# Binding a strand edge on a Novosphingobium thioesterase domain

The edge of a beta sheet poses a particular chemical problem. Its backbone offers hydrogen bonds, but water can make those too, so a binder has to replace the water while fitting the polar and greasy side chains nearby. Our target, a thioesterase domain-containing protein from Novosphingobium, presents such an edge beside a helical surface. Every structure and binding effect here is a computed guess, presumably reasonable, and none is measured.

Here is the target: MANLELHLPTYAQTIGIGIDRWETGSPVLGIDYKPEICGNPGMLHGGAVSTLLEVTAIASLDAELRSEHGPVSLTPLNSTIQFLRAAGEGRTFASATVVKAGRRLANVAATVWQDTPDKPVATAVVNVALAPRTAE

And here is our starting minibinder, 83 residues long: DDDDEEFFQITLTYNPEDKSFTVSVTHNGEEKFFFTATSDNDYDLDDEIEDEFAKDDDDDDDKKAILQAIEAFKGFIFLAEHF

Structure prediction before any mutation:
């Protein structure tokens, strides 16, 4: 099985998460409103918002690590999510910043928005354990 | 005056060694719920959370926050299995 398929988790694709664009080697992900992922009427389900945050955090971390050292094993350890605004109908975006990446642990900050990142729908901090893949 | 804004923060922690989950919900800095579960099977976790909150007649908003945390956690674990 090709490693590229593992970089695009099937669950994320099933709910419609995709890469909207690339900004300076970091992906901006997006999802369209769908009734089947609606929590309150006309609002995106909080679970879908949370999934978008977490997928974006992992995708951004993977992209940064792969550009430096090739693939590493990633194990999410925790995620702290703040829900700040409802996500209405329309397209929802997410981006993430790798705050710090050590040899064994990375801290990633993710933001979900519909209008501008300065007015987030939700934010998350994700800590990820890293296992170096040694090519021997 | 009406300065209190209500902010929910949901912290999810996964221990892959024993597959345990911790869910913590904080409301304006105060812990409202703290919950630890272990499951060999992901399907039973939703039922256990629903049973815990069926005993309370607390706010629907707090129940929604916990259910949203469960949904996010399932996505988070699913993501870890595919990276």
């Amino acid at each position: 099985m090709a490693n590229l398929e593992l970089h695009l988790p099937t669950y994320a694709q099933t709910i419609g998460i995709g890469i909207d664009r690339w900004e300076t080697g970091s992906p901006v992900l997006g999802i369209d409103y769908k009734p089947e992922i609606c929590g309150n009427p006309g609002m995106l389900h909080g679970g879908a918002v949370s999934t978008l945050l977490e997928v974006t955090a992992i995708a951004s971390l993977d992209a940064e690590l792969r550009s430096e050292h090739g693939p590493v094993s990633l194990t999410p350890l925790n995620s702290t999510i703040q829900f700040l605004r409802a996500a209405g109908e329309g397209r929802t975006f997410a981006s993430a910043t790798v705050v710090k990446a050590g040899r064994r642990l990375a801290n990633v900050a993710a933001t979900v928005w519909q209008d501008t990142p300065d007015k987030p729908v939700a934010t998350a901090v994700v800590n990820v354990a890293l296992a170096p893949r040694t090519a021997e | 005056d009406d300065d209190d804004e209500e902010f929910f923060q949901i912290t999810l922690t996964y221990n892959p060694e024993d597959k345990s989950f911790t869910v913590s919900v904080t409301h304006n800095g105060e812990e409202k719920f703290f919950f630890t579960a272990t499951s060999d099977n992901d399907y039973d976790l939703d039922d256990e959370i629903e049973d815990e909150f069926a005993k309370d007649d607390d706010d629907d908003d707090d129940k929604k926050a916990i259910l949203q945390a469960i949904e996010a956690f399932k996505g988070f674990i699913f993501l870890a299995e595919h990276f």

In the starting model, the binder's first strand pairs with target Leu77, Ser79 and Ile81, while its second helix lies across target Tyr11, Ser50, Glu54 and Pro76. Each trial mutates the best design so far, which we call the template, and is compared with it.

## 1. F76T

F76T leaves the modelled interface about as good as before. The binder's phenylalanine rests against target Glu54, Pro76, Asn78, Ser79 and Val126. Threonine gives up most of that coverage but hydrogen-bonds to target Glu54 and, through its backbone, to Tyr11. Polar contacts may compensate for the missing ring. We keep the starting design.

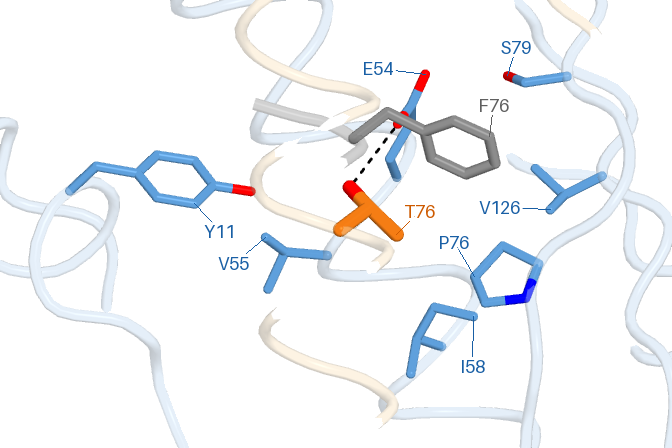
F76T near target Tyr11, Glu54, Pro76 and Ser79, with the old side chain gray, the new one orange and target residues blue. Each close-up shows one of several predicted models, with close polar atoms joined by dashes; the text counts only contacts that most of the models share.

## 2. I10L+L12M+G75A

I10L+L12M+G75A is computed to be favorable. Binder Leu10 keeps the strand pairing and adds nonpolar contact with target Ile81, while binder Met12 adds a backbone hydrogen bond to target Asn78. In the binder's helix, Ala75 meets target Tyr11, which glycine only grazed. Closer packing and a steadier helix could both help, though we cannot separate them, and binder Thr11 loses its bond to target Thr80. This becomes the template.

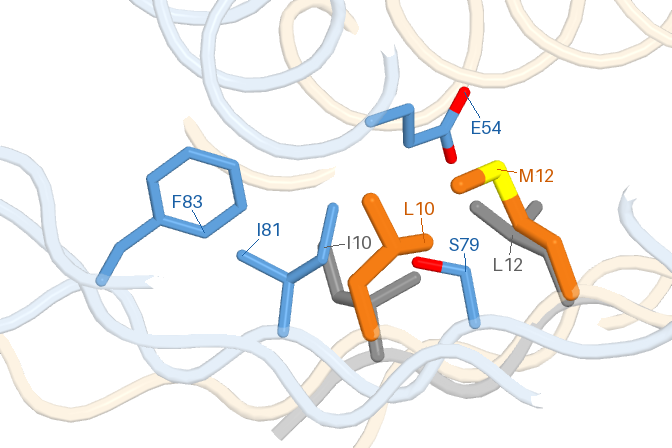
I10L+L12M with target Glu54, Ser79, Ile81 and Phe83.

## 3. F8W+L67I+E71P

The predicted effect of F8W+L67I+E71P is negative. In the template, binder Phe8 pairs backbones with target Phe83, binder Glu71 skims target Gly47, and binder Leu67 makes no lasting contact. The variant cannot be placed reliably, so we have no new contacts to read. Proline may disturb the helix, since it lacks a backbone hydrogen-bond donor.

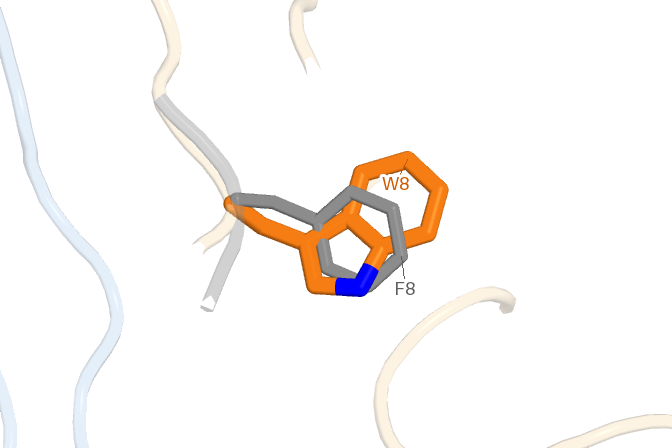
F8W, with no target residue near enough to draw.

## 4. A80V

With A80V, the modelled interface improves. The binder's alanine hardly reaches target Thr75 and Pro76, whereas valine settles against the proline ring. Its extra methyl groups probably fill a small nonpolar gap, and we carry it forward.

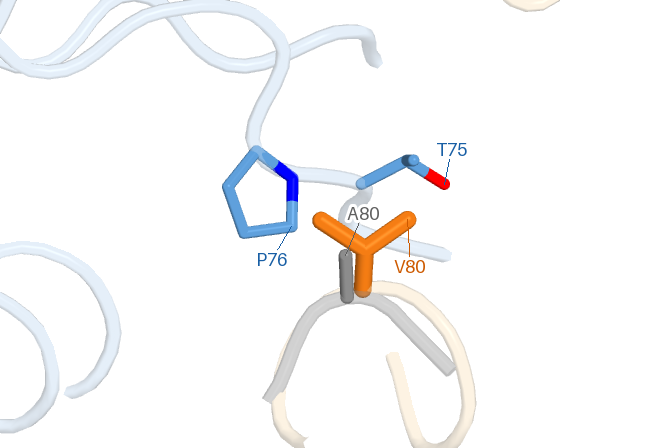
A80V beside target Thr75 and Pro76.

## 5. E5I+Q68N+F83N

E5I+Q68N+F83N is computed to be neutral. Binder Ile5 finds target Leu84, and binder Asn68 adds a hydrogen bond to the backbone of target Gly46, where glutamine already sat. The binder's last residue stays only loosely engaged. The added contacts bring no clear gain, so the template stands.

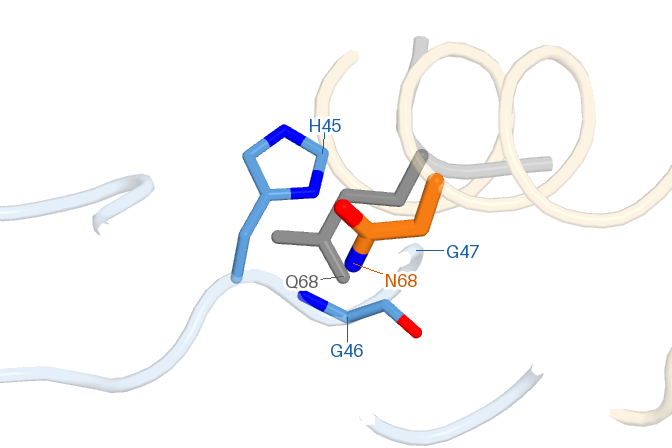
Q68N with target His45, Gly46 and Gly47.

## 6. F7H+Y14L+E71R

The modelled interface deteriorates with F7H+Y14L+E71R. Binder His7 loses the phenylalanine's contact with target Leu84. Binder Leu14 still pairs with target Leu77 but no longer covers Thr75, and binder Arg71 finds no stable partner. The binder also shifts, rearranging its helix contacts. Losing the tyrosine's broad surface may matter, but the cause is not isolated.

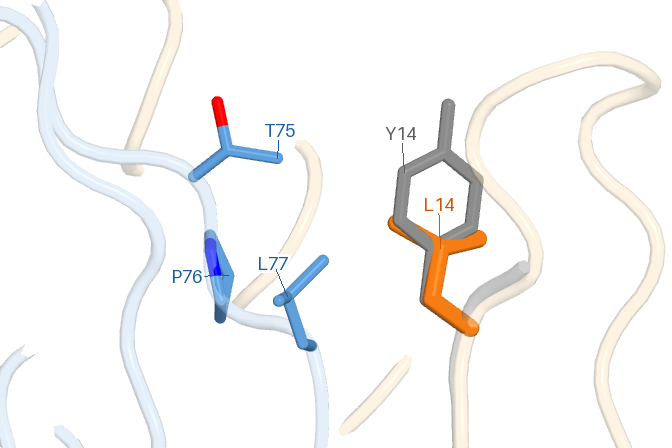
Y14L with target Thr75, Pro76 and Leu77.

## 7. V80L

V80L is computed to be unfavorable. Leucine reaches beyond target Pro76 to Ile58 and Leu74, and some contacts form elsewhere. However, binder Leu10, Gln68 and Phe76 lose their packing against target Ile81, Gly46 and Ser79, respectively. Alanine seems too small here, while leucine seems long enough to disturb the wider fit. Valine stays.

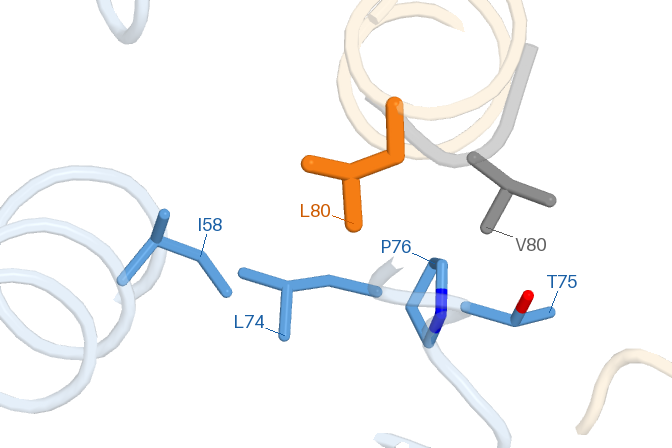
V80L near target Ile58, Leu74 and Pro76, with the old binder laid onto the new pose.

## 8. D42T

D42T has essentially no predicted effect. Neither side chain in this binder loop engages the target consistently, which probably explains why removing the charge matters so little.

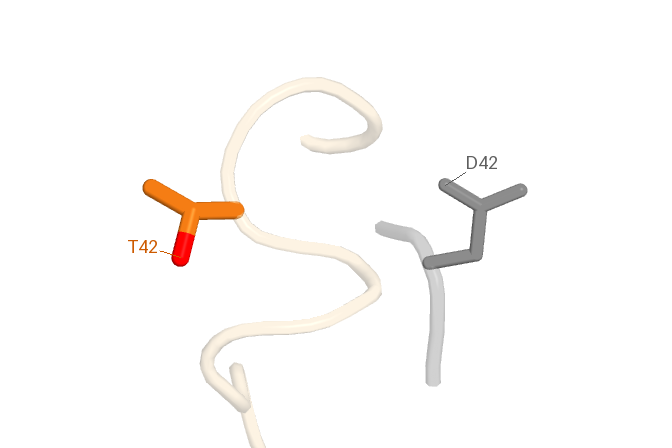
D42T, with the old binder laid onto the new pose and no target residue close enough to draw.

## 9. E71D+A72G+F78R

The modelled interface holds level with E71D+A72G+F78R. Binder Asp71 gains a hydrogen bond to target His45, while binder Gly72, like alanine, just brushes target Gly47 and Ser50. Binder Arg78 takes over the phenylalanine's contact with target Tyr11, suggesting that this contact does not need an aromatic partner. None of these mutations is kept.

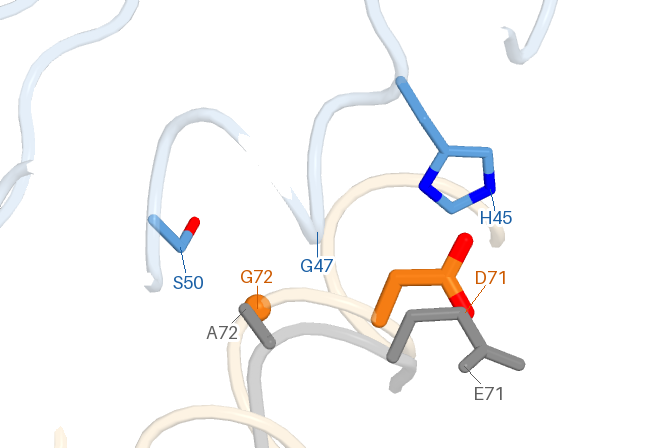
E71D+A72G with target His45, Gly47 and Ser50.

## 10. E6K+A72I+A75K

E6K+A72I+A75K has a negative predicted effect. Binder Lys6 remains peripheral, and binder Lys75 adds a hydrogen bond to its existing neighbor, target Tyr11. Binder Ile72 now presses against target Gly46, Gly47, Ser50 and Phe83, while binder Phe76 leaves target Ser79. Those added contacts may reflect crowding where alanine fitted easily, although the lysines could contribute too.

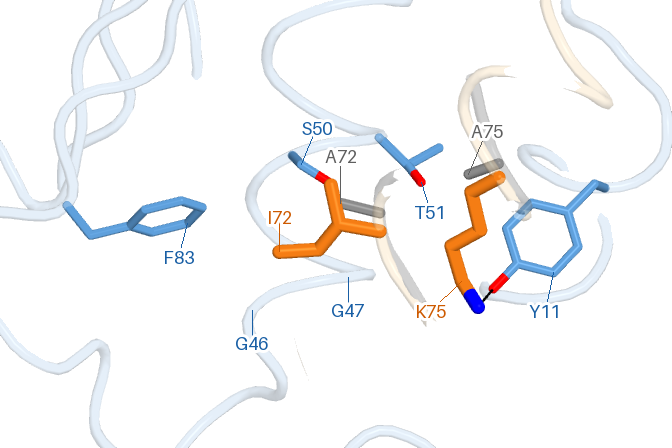
A72I+A75K with target Tyr11, Gly46, Gly47, Ser50 and Phe83.

## 11. M12F+T13N+F76L+L79A

M12F+T13N+F76L+L79A comes out unfavorable in the computation. Binder positions 12 and 13 both lose hydrogen bonds to target Asn78. Binder position 76 moves from target Ser79 toward Glu54, Ile58 and Pro76, and binder position 79 trades target Glu54 and Val55 for Pro9 and Tyr11. With the whole binder shifting, poorer strand contacts are only one possible explanation.

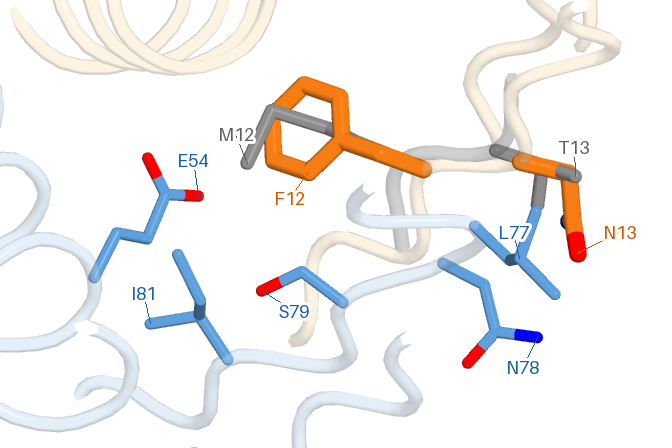
M12F+T13N with target Leu77, Asn78, Ser79 and Ile81.

## 12. Q9I

Q9I makes little difference to the prediction. The binder's glutamine lies against target Thr80 and hydrogen-bonds to Gln82, whereas isoleucine scarcely meets either. Perhaps that bond gains little over one to water, or isoleucine's preference for strands offsets its loss. Glutamine stays in the template.

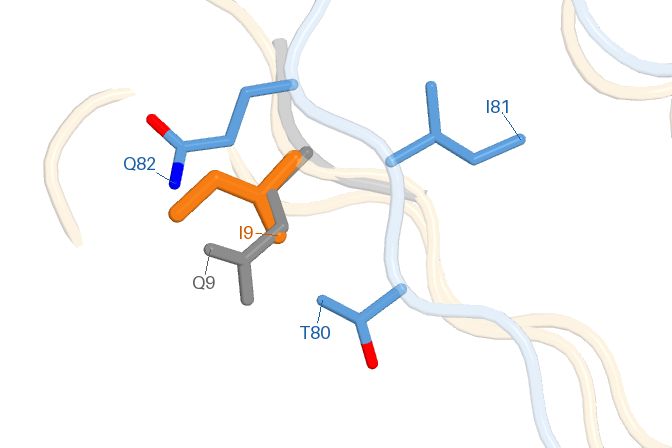
Q9I with target Thr80, Ile81 and Gln82.

## 13. L10E+P16L+Q68E

With L10E+P16L+Q68E, the modelled interface deteriorates sharply. In the template, binder Leu10 nestles against target Ile81 and Phe83, binder Pro16 against target Leu77, and binder Gln68 against target Gly46. The variant has no dependable binding arrangement. Burying a charge at position 10 would be costly, which makes it a plausible but unproven cause.

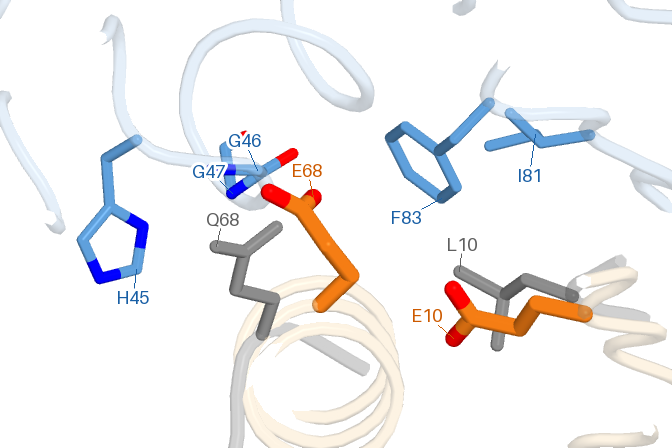
L10E+Q68E near target Gly46, Ile81 and Phe83, with the variant laid onto the earlier design's pose.

## 14. F76Y

The predicted effect of F76Y is neutral. The binder's ring exchanges contact with target Ser79 for Pro76, and tyrosine hydrogen-bonds to the target backbone at Pro76 and Leu77. Those bonds may only repay the cost of taking a hydroxyl out of water. We retain phenylalanine.

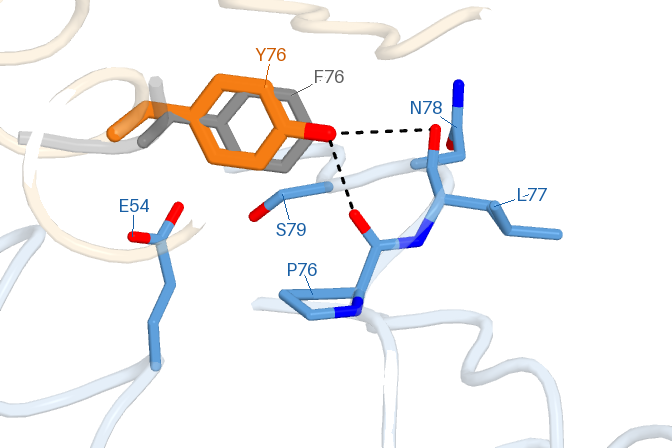
F76Y with target Pro76, Leu77 and Ser79.

## 15. T11D+D58P+E71Q+H82N

T11D+D58P+E71Q+H82N has a positive predicted effect. Binder Asp11 hydrogen-bonds to target Thr80, which the template's threonine only grazes. Binder Gln71 rests against target His45, replacing a glancing contact with Gly47, and binder Phe8 gains packing with target Phe83. Binder positions 58 and 82 remain disengaged. The new contacts offer a reasonable explanation, without singling out any mutation, and all four enter the template.

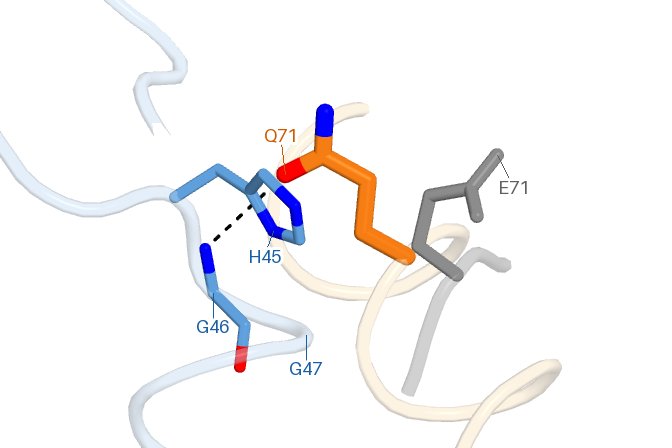
E71Q with target His45, Gly46 and Gly47.

## 16. A72K

A72K is computed to be strongly unfavorable. The binder's alanine sits lightly beside target Gly46, Gly47, Ser50 and Phe83, while lysine pushes against Gly46, Ser50 and Phe83. This time the mutation stands alone. The helix probably passes too close to the target to accommodate a long, charged side chain, which also fits the earlier glycine and isoleucine variants.

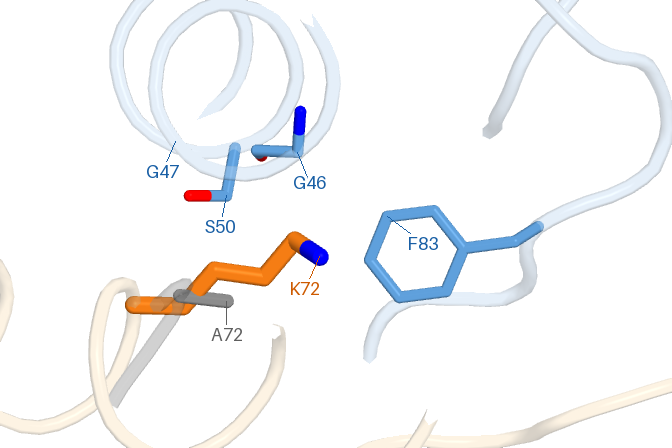
A72K with target Gly46, Gly47, Ser50 and Phe83.

## 17. F7G+F8L+T38P

The modelled interface improves with F7G+F8L+T38P. Binder Gly7 gives up contact with target Leu84, binder Leu8 preserves both backbone pairing and packing with target Phe83, and binder position 38 still has no regular partner on the target. The contacts do not explain the gain. This variant becomes the template.

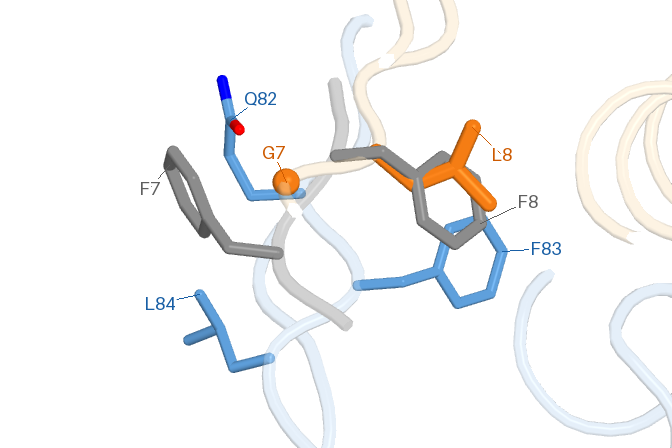
F7G+F8L with target Gln82, Phe83 and Leu84.

## 18. E5I+F78L+F83N

E5I+F78L+F83N leaves the prediction about unchanged. Binder Ile5 picks up target Phe83, and binder Leu78 maintains the contact with target Tyr11. Binder Asn83 loses the phenylalanine's packing against target His7 and Ile58, while the binder's helix gains contacts with target Gly46, Thr51 and Glu54. Gains and losses may cancel, and the template stands.

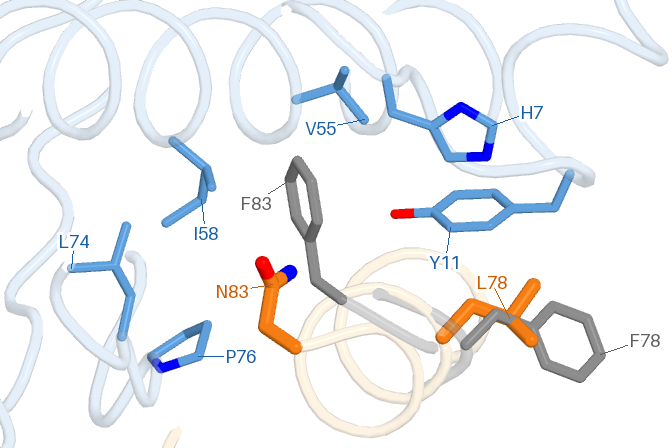
F78L+F83N with target His7, Tyr11, Ile58 and Pro76.

## 19. L10D+T13E+Y14P

For L10D+T13E+Y14P, the predicted effect is strongly negative. Binder positions 10 and 14 lose their backbone pairing with target Ile81 and Leu77, and the binder docks differently. Its Glu13 forms a salt bridge with target Arg104, and its Pro14 meets target Arg104 and Ala129. A charge at a greasy position, together with a proline that cannot donate a backbone hydrogen bond, probably undermines the strand pairing.

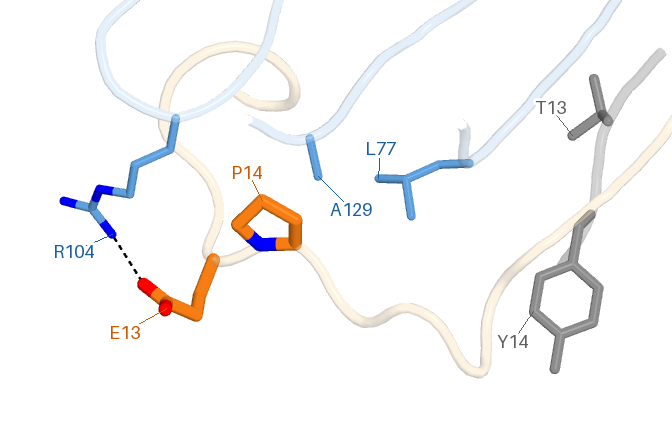
T13E+Y14P near target Leu77, Arg104 and Ala129, with the old binder laid onto the new pose.

## What this target wants

The best design comes from trial 17 and carries F7G+F8L+I10L+T11D+L12M+T38P+D58P+E71Q+G75A+A80V+H82N. Its interface is modelled with confidence and predicted to be far better than the starting one.

Here is its sequence: DDDDEEGLQLDMTYNPEDKSFTVSVTHNGEEKFFFTAPSDNDYDLDDEIEDEFAKDDPDDDDKKAILQAIQAFKAFIFLVENF

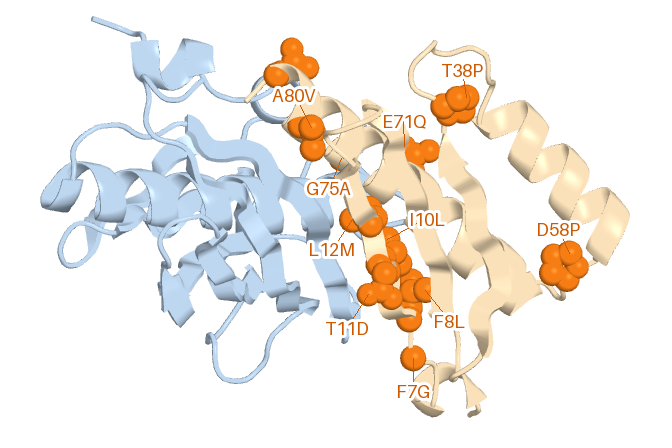
The final complex, with the target pale blue, the binder pale orange and side chains that differ from the start as orange spheres.

The predictions favor a binder that extends the target's sheet. Binder Leu8, Leu10, Met12 and Tyr14 pair backbones with target Phe83, Ile81, Ser79 and Leu77, respectively. Nonpolar or aromatic side chains suit these positions, while binder Gln9 and Asp11 between them offer hydrogen bonds to target Gln82 and Thr80, although the glutamine is replaceable.

On the binder's helix, the clearest predicted preferences concern size: a small residue at 72, facing target Gly46 and Ser50, and valine rather than alanine or leucine at 80, facing target Pro76. Binder Ala75 and Gln71 belong to favorable combinations, but neither is tested alone. Binder Leu79 adds nonpolar contact with target Pro9 and Pro76, and binder positions 76, 78 and 83 touch the target yet tolerate quite different side chains.

The predictions argue against a long, charged residue at binder position 72. Less directly, from combined mutations, they also argue against acidic residues at 10 and proline within the pairing strand or the contacting helix. They favor an intact paired strand beside a closely fitted helix over simply adding contacts.